The target is Sigma-70, region 4, from Lachnospiraceae.

Target sequence: MEAFVEKGNLFLLYSGLLKEKQRQIYEYHILEDMSFTEIGLEMGITRQAAQAVFRKADEKLKFIEENLHLAEKWLSIRRCAEEIQNKARDAEIKALAGEIIHGI

Starting nanobody (VHH) binder, numbered sequentially along the chain: QVQLVESGGGLVQPGGSLRLSCAASGFRFMFFFMYWVRQPPGKGLEWVSGIDESGGSPIYADSVEGRFTIIRDNDKKMVYLQMTSLKTEDTAVYYCAKGPSLKGLRRLSYEGQGTQVTVSS

Co-folded model of the target and the binder:
Amino acid sequence: MEAFVEKGNLFLLYSGLLKEKQRQIYEYHILEDMSFTEIGLEMGITRQAAQAVFRKADEKLKFIEENLHLAEKWLSIRRCAEEIQNKARDAEIKALAGEIIHGI
Amino acid sequence: QVQLVESGGGLVQPGGSLRLSCAASGFRFMFFFMYWVRQPPGKGLEWVSGIDESGGSPIYADSVEGRFTIIRDNDKKMVYLQMTSLKTEDTAVYYCAKGPSLKGLRRLSYEGQGTQVTVSS
């Protein structure tokens, strides 16, 4: 999985545990593809300040995942559901697997 | 700036076909599941179809299964909804939405004005 995809997954799971400034800067960089220069302009801080806040948030998300493993667990469940969807012949079973993949 | 721009709606007769398009910009398109939702006249939003990041796992509401096809083009950052065998109950404003890829997060983001689909004799 691409490093940015992994970071996005951790953020979507754990963003509520970040401080507001950390959450905002992480979202801008990872989900909205803003550079630290652009983030600095948007928030009225330096590029270096934005980058430092991002690094702290990134370390926090990695620490949480290292202890909780929720992203790893959901990825494993999704892979299993995808295999069920590919192998099943029954339309109802395929639909249930799809609901798991889409979190319905 | 996150943008989702819907197009391709119009007036069609029952049994007809339309292809809706959604142009995405301002975010990392390939990180997100993409969805179509619709709002029939005088009613709330209802979910229509969704597709994962790679395009391999489409899902459809029961009411459109077998008639609609969702497709995504990651190179062009586009999502399409191919609609066939249209019925009067398909009349609605159709919106494109992005959603997170992880189970349990049901936060769809609606940024566009939608595109009107009207199915009438």

Every structure and outcome here is computed, and none is measured.

Q: The first step replaces binder K with G at position 103. The lysine only grazes target G103. What does removing its side chain do?

A: Predicted affinity rises, and this variant becomes the parent sequence. The glycine makes little contact itself, but binder F31 trades target F4 for N9 and L12, while binder D52 loses its salt bridge to target R78. A more flexible loop may let the interface settle differently.

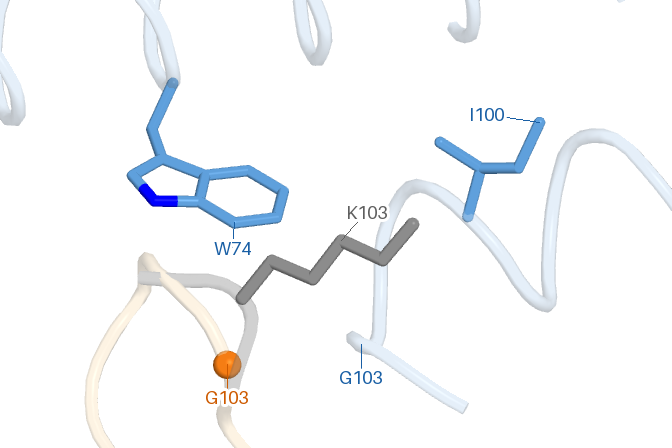
K to G at position 103, with the old side chain gray, the new residue orange, and target W74, I100 and G103 blue. These views use one predicted model apiece and draw its polar contacts as dashes; the text counts only contacts that most of the models share.

Q: What about R to K at position 28 with R to S at position 106? Binder R28 lies against target F4 and I30, forms a salt bridge with D33, and hydrogen-bonds to the backbone of H29, I30 and L31. Binder R106 bonds to the backbone of target G103 and I104.

A: The pair is expected to hurt and is dropped. Lysine keeps the salt bridge but loses the H29 and I30 bonds, and serine makes no steady contact. Either loss could be responsible.

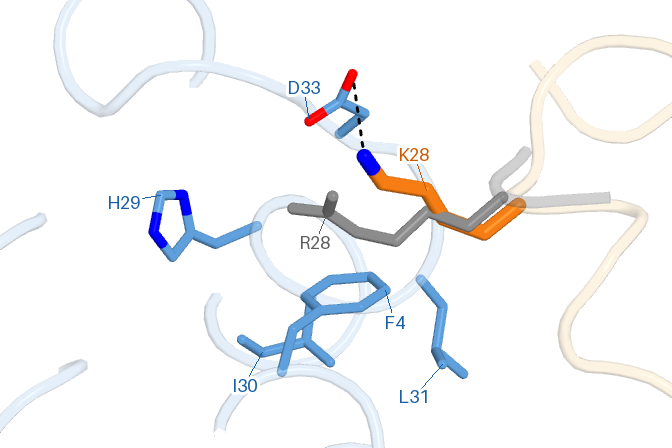
R to K at position 28, with target F4, H29, I30, L31 and D33.

Q: Binder R107 hydrogen-bonds to the backbone of target L12. How does R to Y at position 107 fare?

A: It is inferior by the score, so arginine stays. Tyrosine finds no lasting partner, perhaps because its rigid ring cannot reach where the flexible arginine does.

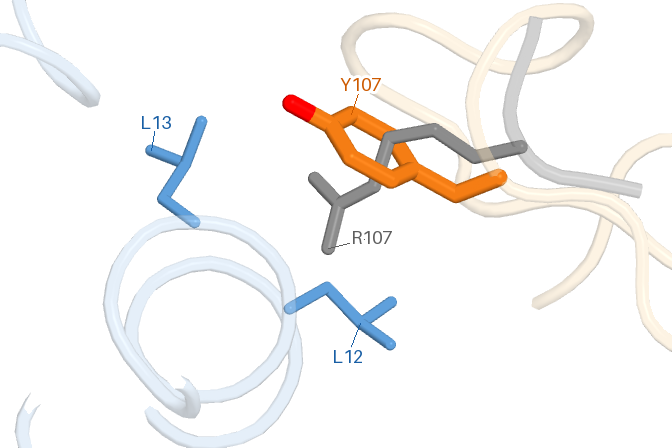
R to Y at position 107, near target L12 and L13.

Q: Binder R28 touches the target's aromatic F4 as well as its acidic D33. What follows from R to W at position 28?

A: Predicted affinity falls sharply, and the model cannot place the binder reliably. Tryptophan's bulk and lack of charge probably disrupt the polar bonds here. R28 is kept.

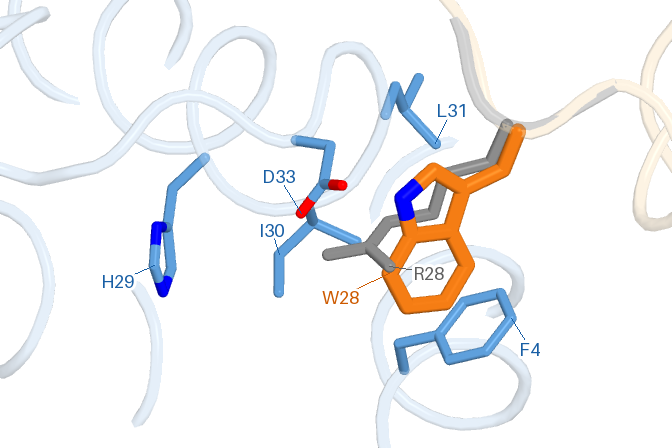
R to W at position 28, laid onto the parent's pose, with target F4, I30 and D33.

Q: This step makes R to S at position 106 alone, where arginine bonds to the backbone of target G103 and I104. What happens?

A: The variant is a poorer predicted binder and is set aside. Serine just brushes target G103 and seems too short to supply those bonds. This replacement may therefore explain at least part of the earlier pair's result.

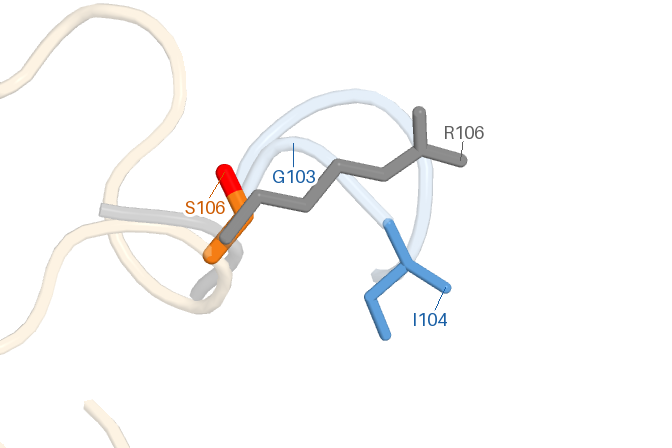
R to S at position 106, beside target G103 and I104.

Q: Binder I59 rests against target G98 and H102. What is the effect of I to R at position 59?

A: The design is far less likely to bind, by the model, and I59 remains. No dependable binding arrangement emerges. A long, charged side chain plausibly fits badly where a compact hydrophobic one meets the helix.

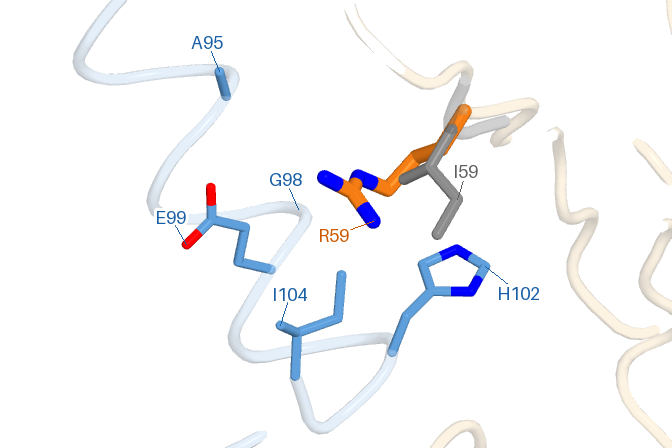
I to R at position 59, with target G98, E99 and H102.

Q: Next come F to S at position 31 and R to Q at position 106. Binder F31 covers target V5, G8, N9, L12 and L31, while R106 bonds to the end of the target chain. How do they do?

A: Together they are greatly inferior by the score, and neither is kept. Serine only skims target V5, and glutamine keeps the bond to target G103 but not I104. Lost hydrophobic packing is a likely contributor, though the effects are not separated.

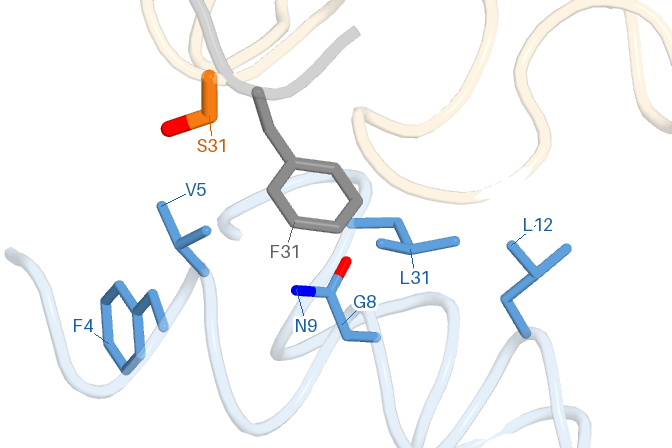
F to S at position 31, with target V5, G8, N9, L12 and L31.

Q: Binder S101 hydrogen-bonds to target N9. What does S to D at position 101 bring?

A: It is expected to hurt badly, so serine stays. With no trustworthy model of the complex, the reason is tentative: a negative charge may be costly to bury here.

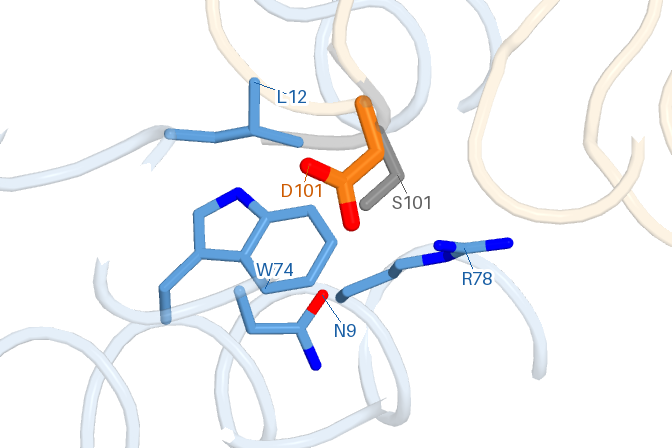
S to D at position 101, among target N9, L12, W74 and R78.

Q: Consider F to L at position 31 with L to F at position 102. Binder F31 spans the patch around target V5 and L12, and binder L102 touches target N9, L13, W74 and L75. What results?

A: This is a better predicted binder, and both replacements enter the parent sequence. The leucine sits on target F4 and V5, and the phenylalanine on N9, L12, L13 and W74. Binder D52 regains its salt bridge, and binder G104 gains a backbone bond to target H102. The exchanged shapes may fit these largely hydrophobic patches better, but this step credits neither alone.

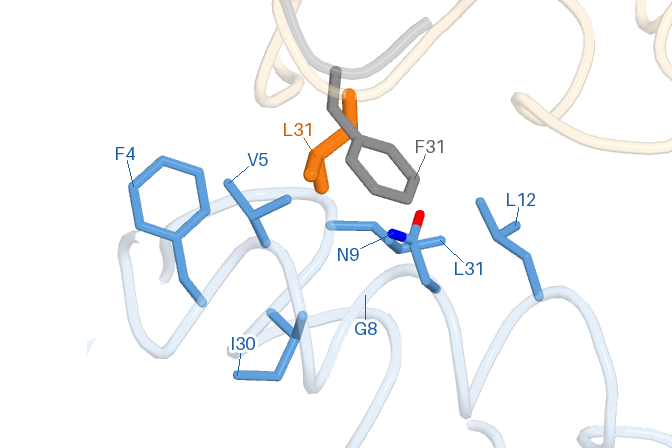
F to L at position 31, with target F4, V5, G8 and L12.

Q: Binder S57 hydrogen-bonds to target Q85, touches I101, and bonds through its backbone to H102. How does S to E at position 57 compare?

A: Predicted affinity falls, and S57 is retained. Glutamate loses the Q85 bond and lies against target E82, where the like charges probably repel.

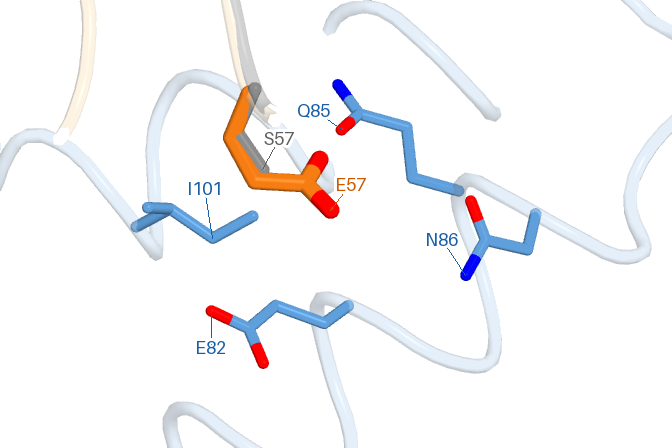
S to E at position 57, with target E82, Q85 and I101.

Q: Binder E53 forms a salt bridge with target R78, and binder S101 bonds to target N9. What about E to N at position 53 plus S to G at position 101?

A: The prediction is essentially unchanged, and the parent sequence stands. Asparagine hydrogen-bonds to R78, while glycine gives up the N9 bond. A neutral partner may suffice for R78, although opposing effects could also cancel.

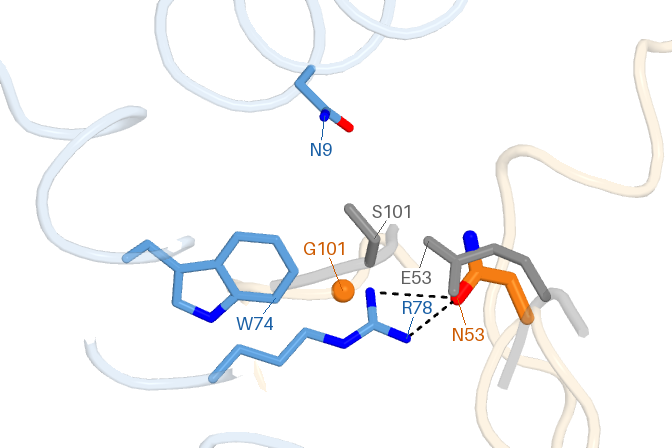
S to G at position 101 and E to N at position 53, with target N9, W74 and R78.

Q: Binder I51 has only marginal contact with target H102. What does I to N at position 51 do?

A: The two designs are about level by the score, and isoleucine stays. Asparagine is equally peripheral, which likely explains why the change in polarity matters little.

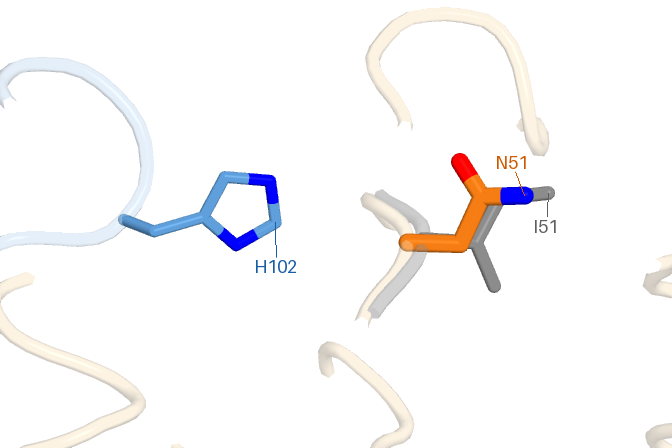
I to N at position 51, near target H102.

Q: Binder R28 still pairs with target D33 and bonds to the nearby backbone. How does R to Y at position 28 turn out?

A: It gives a much poorer predicted binder and is discarded. Tyrosine keeps the contact with target F4 and the backbone bond to target L31, but loses the salt bridge and the H29 and I30 bonds. As with tryptophan, an aromatic ring seems no substitute for arginine's polar tip.

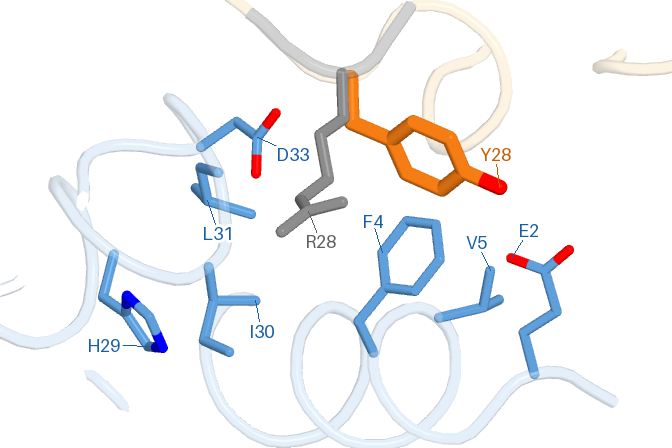
R to Y at position 28, with target F4, H29, I30, L31 and D33.

Q: Binder L31 contacts target F4 and V5. What happens on going back from L to F at position 31, with binder F102 in place?

A: The reversal is expected to hurt, so leucine is carried on. Phenylalanine also reaches target G8, I30 and L31, so contacts alone do not explain the result. The comparison does show that leucine contributes in this background.

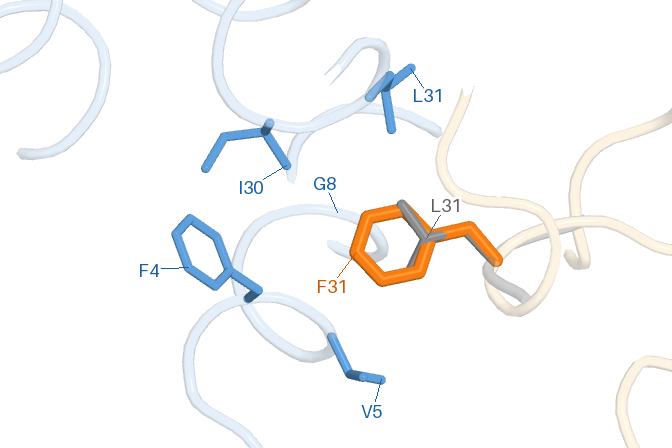
L to F at position 31, with target F4, V5, G8, I30 and L31.

Q: Binder F27 lightly brushes target L31 and E32, and binder F32 leans on target L12 and L31. What comes of F to H at position 27 with F to M at position 32?

A: Predicted affinity drops steeply, and both phenylalanines stay. The model finds no convincing placement. Position 32 may need its ring for packing, or F27 may support the loop's shape; this step cannot tell which.

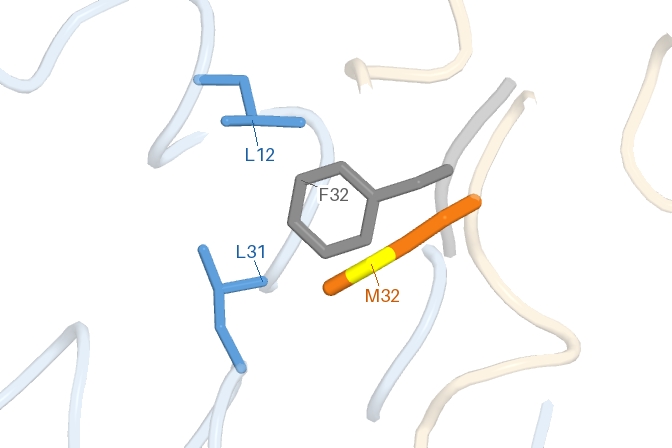
F to M at position 32, beside target L12 and L31.

Q: Binder S101 offers a small hydrogen-bonding group to target N9. What about S to H at position 101?

A: The variant is more likely to bind, by the model, and becomes the parent sequence. Histidine keeps the bond and also presses against N9. Neighbouring binder F102 gains target A71 and L75 while releasing L12. A larger polar side chain may fill this space without aspartate's negative charge.

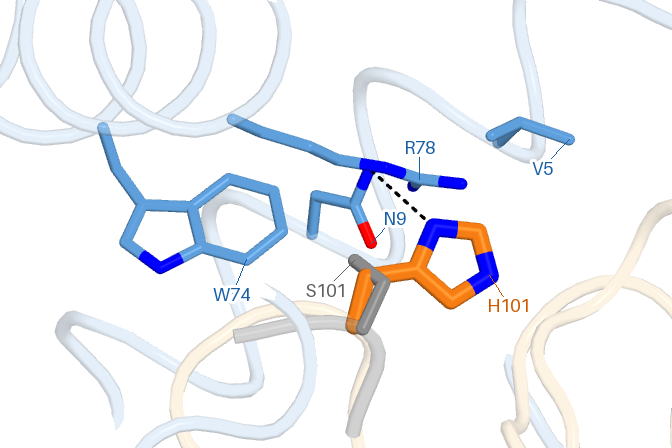
S to H at position 101, among target V5, N9, W74 and R78.

Q: Binder I51 remains at the fringe of target H102. How does I to T at position 51 fare?

A: Predicted affinity holds about steady, and the replacement is not adopted. Threonine hardly reaches H102 either, again suggesting a tolerant position.

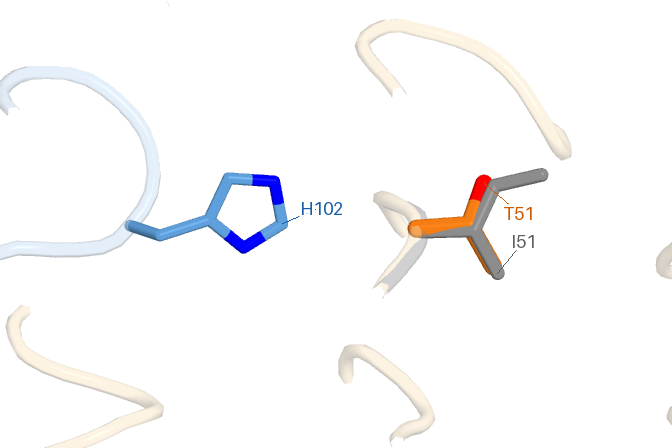
I to T at position 51, near target H102.

Q: Binder I59 now rests on target H102. What is the result of I to N at position 59?

A: It is far inferior by the score, and isoleucine is kept. Asparagine still touches H102, so no lost contact accounts for this. Taken with the arginine variant, it suggests that the position needs a hydrophobic side chain.

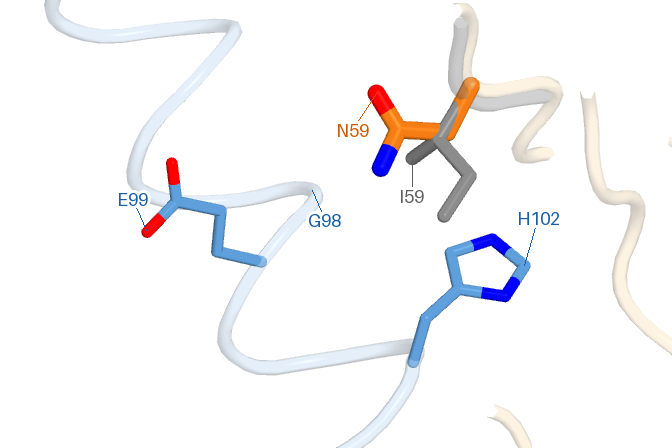
I to N at position 59, with target G98, E99 and H102.

The highest-ranked variant, a far better predicted binder than the start, carries F to L at position 31, S to H at position 101, L to F at position 102 and K to G at position 103.

Its sequence: QVQLVESGGGLVQPGGSLRLSCAASGFRFMLFFMYWVRQPPGKGLEWVSGIDESGGSPIYADSVEGRFTIIRDNDKKMVYLQMTSLKTEDTAVYYCAKGPHFGGLRRLSYEGQGTQVTVSS

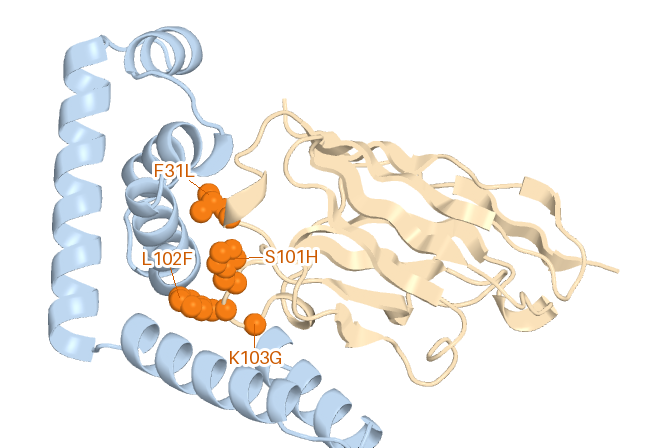
The whole final complex, with the target pale blue, the binder pale orange, and side chains that differ from the start as orange spheres.

The predictions favor a binder that combines hydrophobic packing with arginines that reach the target's backbone. Binder R28 serves target H29, I30 and D33, while binder R106 and R107 bond to target G103 and L12 respectively. For packing, they favor binder L31 near target F4 and V5, accompanied by F102 against target L13 and W74, and I59 against target H102. Histidine is preferred at binder position 101, facing target N9, as are serine at 57, facing target Q85, and glycine at 103. Position 51 is forgiving.

In the binder, the predictions argue against aromatic rings at 28, polar or charged residues at 59, acidic residues at 57 or 101, serine at 106, tyrosine at 107, and replacing F27 and F32 together.